# Design review: a helical minibinder for an Immunity protein 30 domain

The target is an Immunity protein 30 domain-containing protein from Bacillota, and the sequence used may be just one domain of it. The site is a largely helical surface, addressed here by a 94-residue minibinder. Structures and binding effects alike come from computational prediction, not measurement.

Target sequence: MYNELDELLLEETTVDSWYDDGFSIAQDILNQFSNDDWQELSNEVLKKDLDWQKKLVYCLDNQVIEEELNIICKLILIDDEELFEMCIDALRAFDNELGHSFIKKNPQIVIEVEKKINITGNATKRVLEDFLRKFVIE

Starting binder: VKKLKKKIKKLIKKLKKEILKLIKKFEKKAKKGENADDREDFVKRLERYLKRLNHIKKVFKKAGGNKEKLKRILEAAKKLKKHFKRYAEVITKD

In silico complex, binder last:
């Protein structure tokens, strides 16, 4: 199933066509992932370009499972403000025992948010502030 | 098909109303000079959601009776609603 996802993410699509249709096909593929598929995605995700990575992260708040968190956790280290915000916004969907535990075990997430919050635009800053309120203060 | 189209139409209509309400709210506050810089950023983001919703509506009008396309359109509208509501929460706090 990983190869089908990769082919879909590599397609040149308009931004509009991804949000209308493509993302839901990708989510259906992800719903069928085996452990081997998630492992292959984990090994390959940082090798892909930014467009591929942004398309993927839009799909990673659907099942609300640890495999999604593992991928998001790799993507947050990439130096792109939009991707970073998308990753942190996706983590906000995991306001549950799984998400809180994961973020505690991965302190680099909070460190990156605290570094970037002072250099981002106001709209992005609001997303990062809410993340800290939900996962660090409470 | 009829039930599915009705569900999609209701969702799009309700979501558009909610997005426009927030845009109007923050445009009104910007005219009063209350935190004008933040308000412009919020309106710009809200207009992105509205643009995506309008594109979903265009695709919905062209879908006809195609049940598979209609299911994808419903998923797109639900996903957009989820992301919009998450964002709206942070800009309407306080």
């Amino acid at each position: 199933m990983y190869n089908e996802l990769d082919e879909l993410l590599l397609e040149e699509t308009t931004v509009d066509s991804w949000y209308d249709d493509g993302f839901s096909i990708a989510q259906d593929i992800l719903n069928q992932f085996s452990n081997d598929d998630w492992q292959e995605l984990s090994n390959e995700v940082l090798k892909k370009d930014l467009d591929w990575q942004k398309k993927l992260v839009y799909c990673l708040d659907n099942q609300v499972i640890e495999e999604e968190l593992n991928i998001i956790c790799k993507l947050i280290l990439i130096d792109d403000e939009e991707l970073f915000e998308m990753c942190i916004d996706a983590l906000r969907a995991f306001d549950n025992e799984l998400g809180h535990s994961f973020i505690k075990k991965n302190p680099q997430i909070v460190i990156e948010v605290e570094k970037k919050i002072n250099i981002t635009g106001n709209a992005t800053k609001r997303v990062l502030e809410d993340f800290l309120r939900k996962f660090v203060i409470e | 098909v009829k039930k599915l189209k009705k569900k999609i139409k209701k969702l799009i209509k309700k979501l558009k109303k909610e997005i426009l309400k927030l845009i109007k709210k923050f445009e009104k506050k910007a005219k009063k000079g209350e935190n004008a810089d933040d308000r412009e950023d919020f309106v710009k983001r809200l207009e992105r959601y509205l643009k995506r919703l309008n594109h979903i509506k265009k695709v919905f009008k062209k879908a006809g009776g195609n049940k598979e396309k209609l299911k994808r359109i419903l998923e797109a509208a639900k996903k957009l609603k989820k992301h919009f509501k998450r964002y709206a929460e942070v800009i309407t706090k306080d």

The binder's second and third helices face the target. They meet acidic residues (Asp20, Asp28, Asp61, Glu85, Asp89), aromatic rings (Tyr19, Phe23, Tyr58) and a helix bearing Ala123, Arg126 and Val127. Every substitution is made in the binder, on the best design so far, called the parent sequence.

## 1. Lys79Ser

Predicted engagement of the target wanes in the Lys79Ser variant. On the third helix, Lys79 lies against target Phe23 and Tyr58, hydrogen-bonds to Gln27 and the Tyr58 backbone, and forms a salt bridge with Asp61. Serine keeps only the Phe23 contact. Lysine probably suits this spot because its hydrocarbon stem covers the rings while its charged tip reaches polar partners.

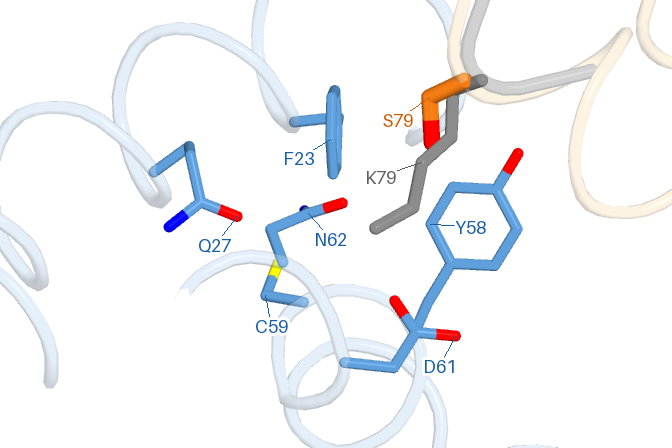
Lys79Ser near target Phe23, Gln27, Tyr58 and Asp61, with the old side chain gray, the new one orange and target residues blue. In every panel, a dashed line is a polar contact in that particular model; the text follows the consensus of the predictions, so the two can differ.

## 2. Arg52Glu + Val59Leu + Val90Lys

Introducing Arg52Glu + Val59Leu + Val90Lys sharply decreases predicted affinity. In the parent sequence, Arg52 hydrogen-bonds to and rests on target Tyr19, Val59 grazes Asp20, and Val90 sits against Arg126 and Asp130. The variant cannot be placed reliably on the target, so its contacts are unknown. Glutamate near an acidic surface or lysine beside Arg126 could be unfavorable, but no single substitution can be blamed.

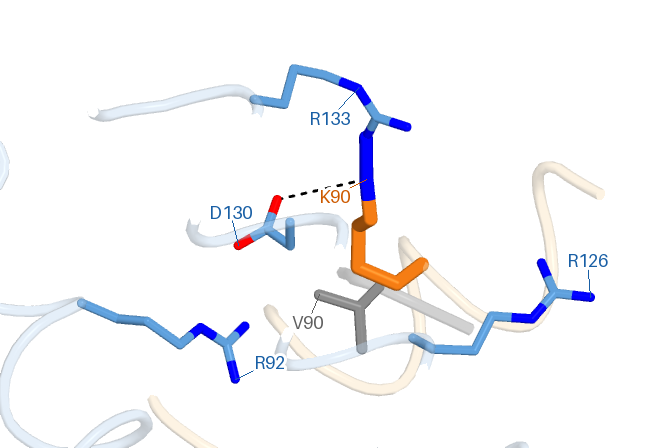
Val90Lys with target Arg92, Arg126, Asp130 and Arg133.

## 3. Glu75Lys

Versus the parent sequence, Glu75Lys is predicted to bind worse. Glu75, on the third helix, touches target Ser24 and lies near the like-charged Asp28. Lysine turns that apparent repulsion into a salt bridge, but gives up the Ser24 contact, and binder Arg72 loses part of its own hold on Ser24. Arg72 already pairs with Asp28, so a second cation may compete with it.

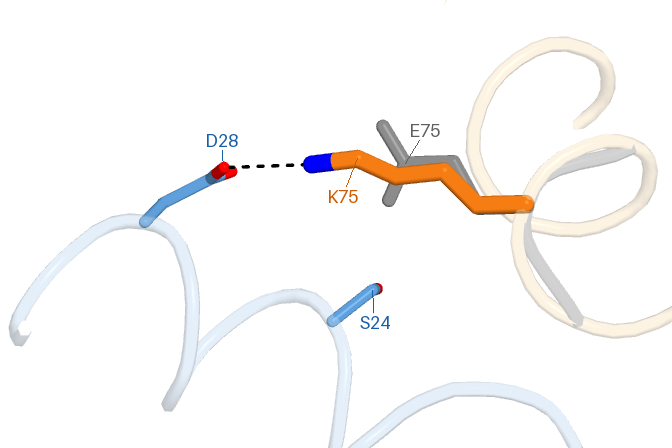
Glu75Lys with target Ser24 and Asp28.

## 4. Lys82Ser

The Lys82Ser variant brings no predicted gain or loss, and the parent sequence stays. Lys82 forms a salt bridge with target Asp61 and a hydrogen bond to its backbone, whereas serine makes no lasting contact. Binder Lys79, His83 and Arg86 also engage Asp61, which may make this lysine redundant.

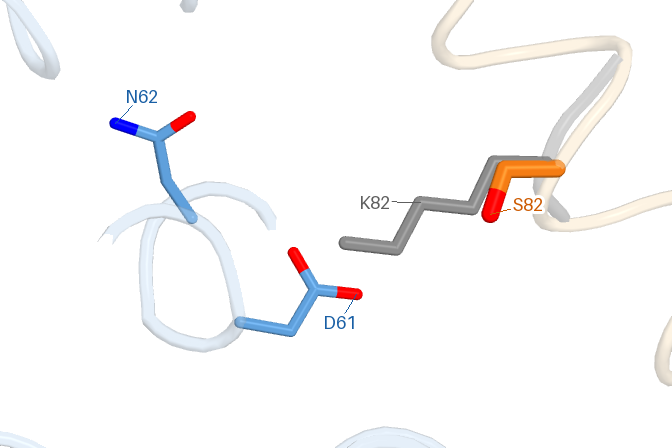
Lys82Ser with target Asp61 and Asn62.

## 5. Arg52Ser

With Arg52Ser, binding is expected to be compromised. Serine at this second-helix position still touches and hydrogen-bonds to target Tyr19, while binder His55 shifts its hydrogen bond from Asp20 to Asp16. The contacts do not clearly explain the decline, though arginine may cover the ring better and complement the acidic surroundings.

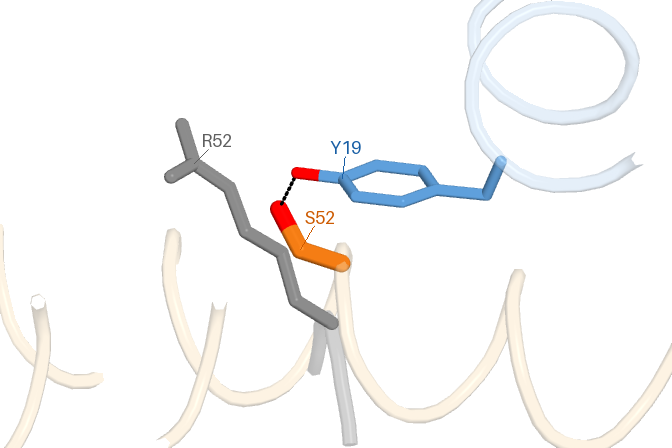
Arg52Ser with target Tyr19.

## 6. Glu75Arg

Modelled engagement of the target weakens in the Glu75Arg variant. Like lysine, arginine trades the contact with target Ser24 for a salt bridge to Asp28. Binder Arg72 gains a salt bridge with Asp21 but loses its hydrogen bonds to Ser24 and its contact with Ile25. Both cations disturb Arg72, suggesting that its placement matters more than an added charge pair.

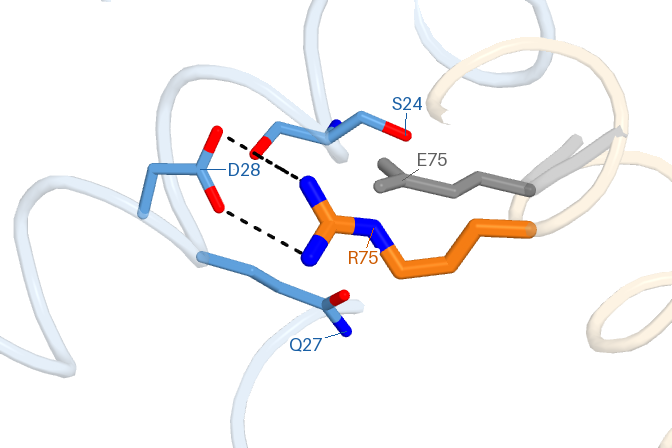
Glu75Arg with target Ser24, Gln27 and Asp28.

## 7. Val90Ala

Introducing Val90Ala increases predicted affinity, and this variant becomes the parent sequence. Near the end of the third helix, valine rests against target Arg126 and Asp130. Alanine keeps both and adds Val127, while binder Ile91 comes into contact with Arg126. The smaller side chain probably lets the helices sit closer, outweighing the loss of the salt bridge from binder Lys93 to Asp130.

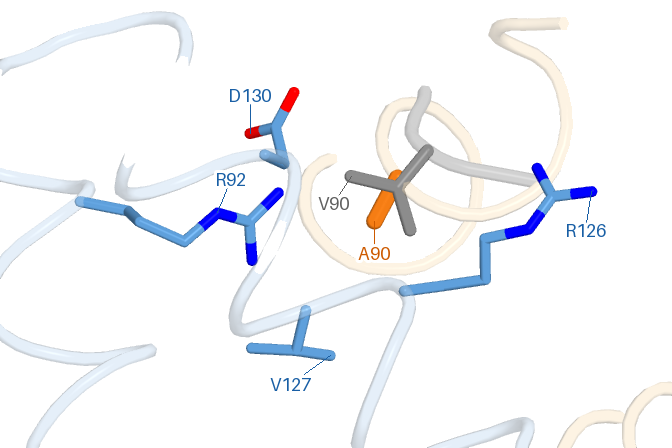
Val90Ala with target Arg92, Arg126, Val127 and Asp130.

## 8. His83Lys

Compared with the parent sequence, His83Lys is expected to bind less well. His83, on the third helix, lies against target Tyr58 and hydrogen-bonds to Asp61. Lysine retains the Tyr58 contact and forms salt bridges with Asp61 and Asp89, but binder Arg72 loses hydrogen bonds to Ser24 and its contact with Asp21. Binder Arg86 already serves both Asp61 and Asp89, so the compact histidine ring may fit better than another long cation.

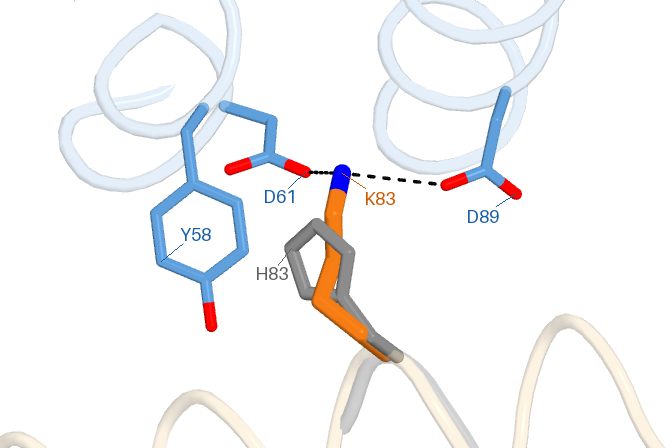
His83Lys with target Tyr58, Asp61 and Asp89.

## 9. Glu75Asp + Tyr87Phe + Lys93Ala

The Glu75Asp + Tyr87Phe + Lys93Ala variant is predicted to bind better, and all three substitutions carry forward. Asp75 preserves glutamate's hydrogen bond to target Ser24 without the close approach to Asp28. Phe87, lacking tyrosine's hydroxyl, extends its nonpolar contact from Val127 to Ala123. Ala93, in the terminal loop, keeps a backbone hydrogen bond to Arg126 and removes a positive charge near Arg133.

Binder Asp41 also gains hydrogen bonds to the backbone of target Asn122 and Ala123. Reduced repulsion and better packing are both plausible causes, but the individual contributions cannot be separated.

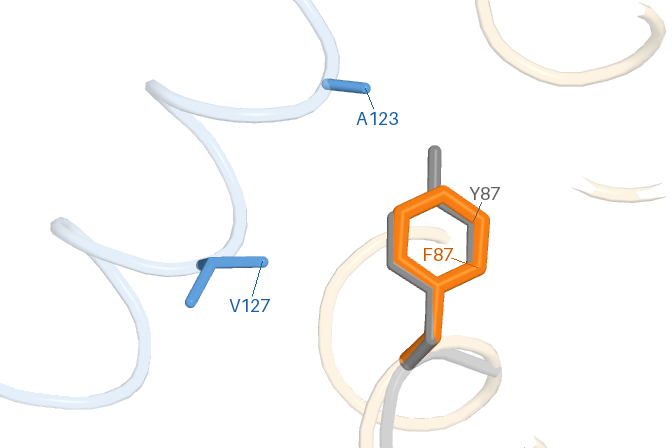
Tyr87Phe with target Ala123 and Val127.

## 10. Phe42Tyr

If Phe42Tyr were made, predicted binding would be essentially untouched, so phenylalanine stays. Either ring on the second helix lies against target Asn122, Ala123 and Arg126. Tyrosine adds a hydrogen bond to Arg126, but the one from the backbone of binder Ile91 disappears, perhaps making an even trade.

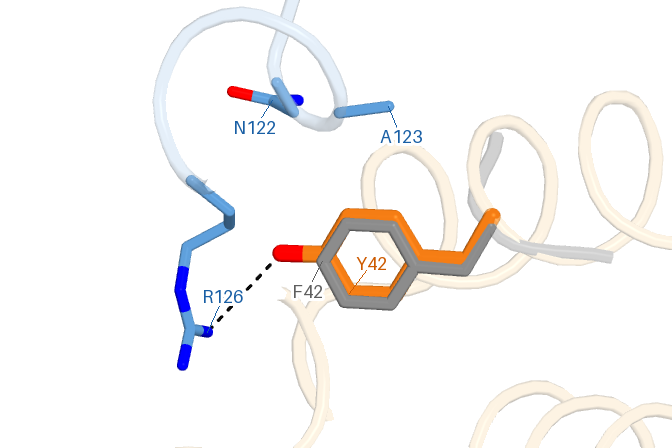
Phe42Tyr with target Asn122, Ala123 and Arg126.

## 11. Asp38Ala

Computed engagement of the target persists much as before in the Asp38Ala variant, which is not adopted. Alanine, early in the second helix, still touches target Asn122 but cannot make aspartate's hydrogen bond to it. That bond appears dispensable, possibly because water can replace it.

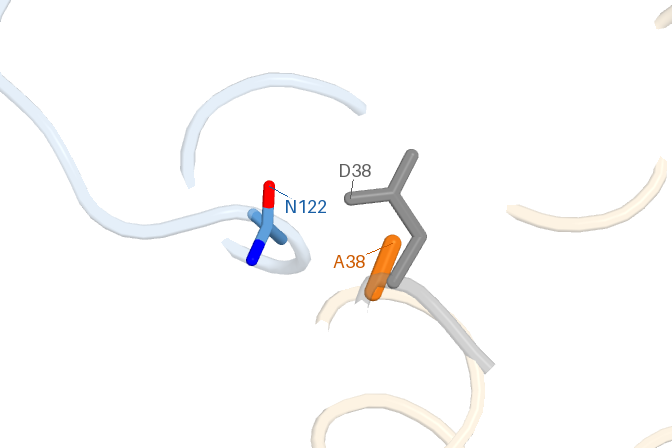
Asp38Ala with target Asn122.

## 12. Asp41Glu

Introducing Asp41Glu leaves predicted affinity about the same, and aspartate stays. Both acids hydrogen-bond to the backbone of target Asn122 and Ala123. The longer glutamate adds contact with Ala123, while binder Phe42 loses touch with Asn122. Either length seems able to supply the hydrogen-bond acceptor.

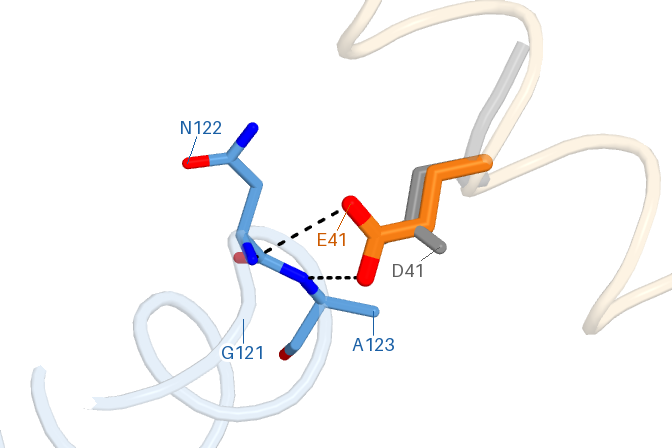
Asp41Glu with target Gly121, Asn122 and Ala123.

## 13. Val43Ala

Versus the parent sequence, Val43Ala is modelled to bind about equally well and is set aside. Neither side chain at this second-helix position consistently reaches the target. Binder Asp41 loses its hydrogen bond to the Asn122 backbone, at no evident cost.

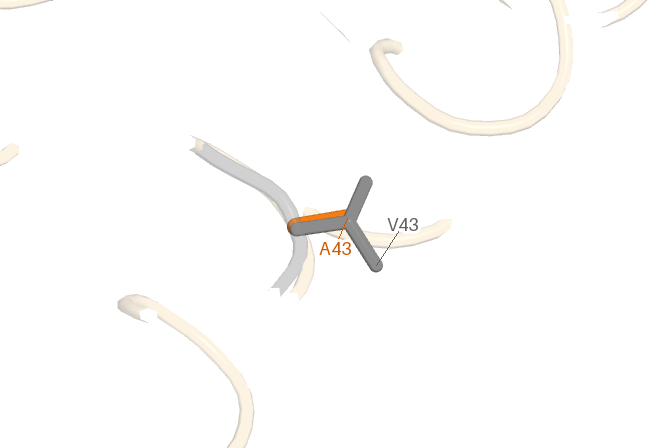
Val43Ala, with no target residue close enough to be drawn.

## 14. Tyr49Phe

The Tyr49Phe variant offers no predicted gain or loss and is not retained. Although on the second helix, neither ring makes a persistent target contact, which probably explains why the hydroxyl matters little.

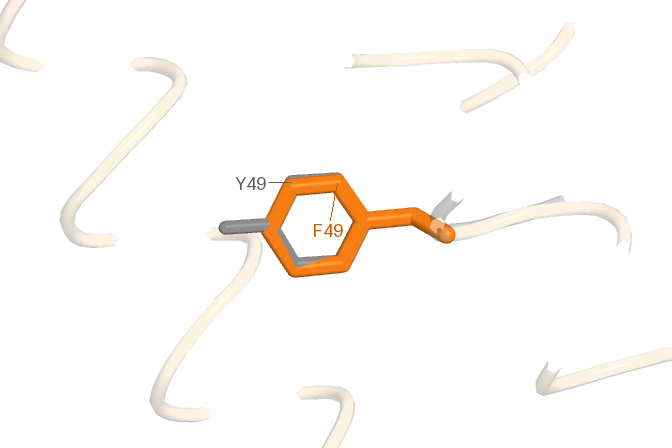
Tyr49Phe, with no target residue near enough to show.

## 15. Glu27Lys

With Glu27Lys, binding is expected to be largely unaffected, and the parent sequence stands. Position 27 is on the binder's first helix, where neither residue engages the target. The charge reversal is probably too remote to matter.

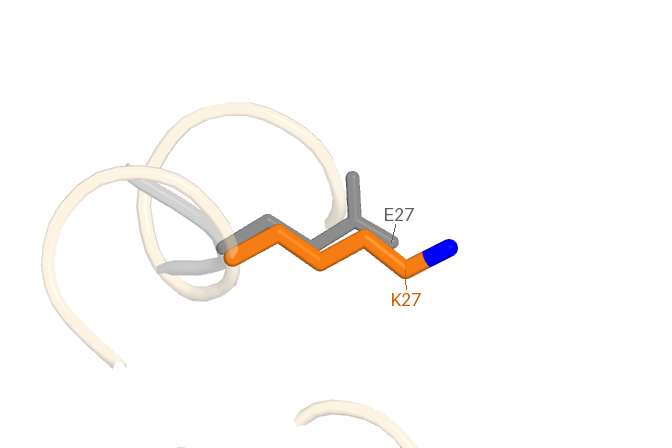
Glu27Lys, with no target residue in drawing range.

## 16. Ala90Gln

Predicted engagement of the target falls steeply in the Ala90Gln variant. Alanine nestles against target Arg126, Val127 and Asp130. Glutamine hydrogen-bonds to Asp130, and through its backbone to Arg126, but no longer packs against Arg126. Binder Asp41, Asp75 and Lys82 also lose contacts. Together with the gain from valine to alanine, this suggests that bulk here disturbs the seating of the whole helix.

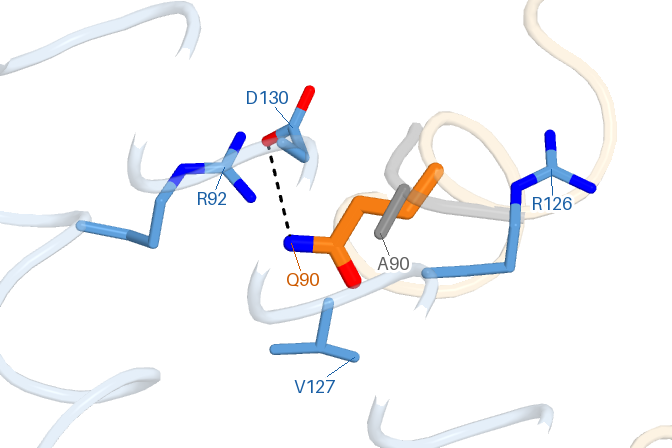
Ala90Gln with target Arg92, Arg126, Val127 and Asp130.

## Resulting design and target preferences

The best design is variant 9, carrying Glu75Asp + Tyr87Phe + Val90Ala + Lys93Ala. It is predicted to bind far better than the starting binder, with a confidently modelled interface.

Final binder: VKKLKKKIKKLIKKLKKEILKLIKKFEKKAKKGENADDREDFVKRLERYLKRLNHIKKVFKKAGGNKEKLKRILDAAKKLKKHFKRFAEAITAD

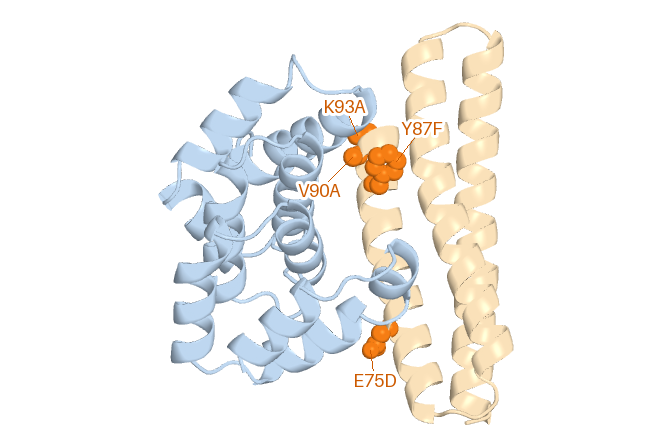
The final complex, with the target pale blue, the binder pale orange and side chains that differ from the start as orange spheres.

The predictions favor a binder that pairs long cations and compact rings with the target's acidic and aromatic residues. Keep Lys79 across target Phe23, Tyr58 and Asp61, His83 against Tyr58, and Arg52 on Tyr19. Binder Arg72, at target Ser24 and Asp28, and Arg45 and Arg86, at target Glu85 and Asp89 respectively, also look important, though none was varied.

Against the target's Ala123 to Asp130 helix, the predictions favor a small residue at binder position 90, with aromatic rings at 42 and 87. Phe87, a short acid at 75 and an uncharged residue at 93 are supported only as a group. Binder positions 27, 38, 41, 42, 43, 49 and 82 tolerate the substitutions tried.

Avoid bulk at 90, serine at 52 or 79, lysine at 83 and positive charge at 75. On this surface, a new salt bridge or hydrogen bond can accompany weaker predicted binding, so judge each by what happens to the contacts around it.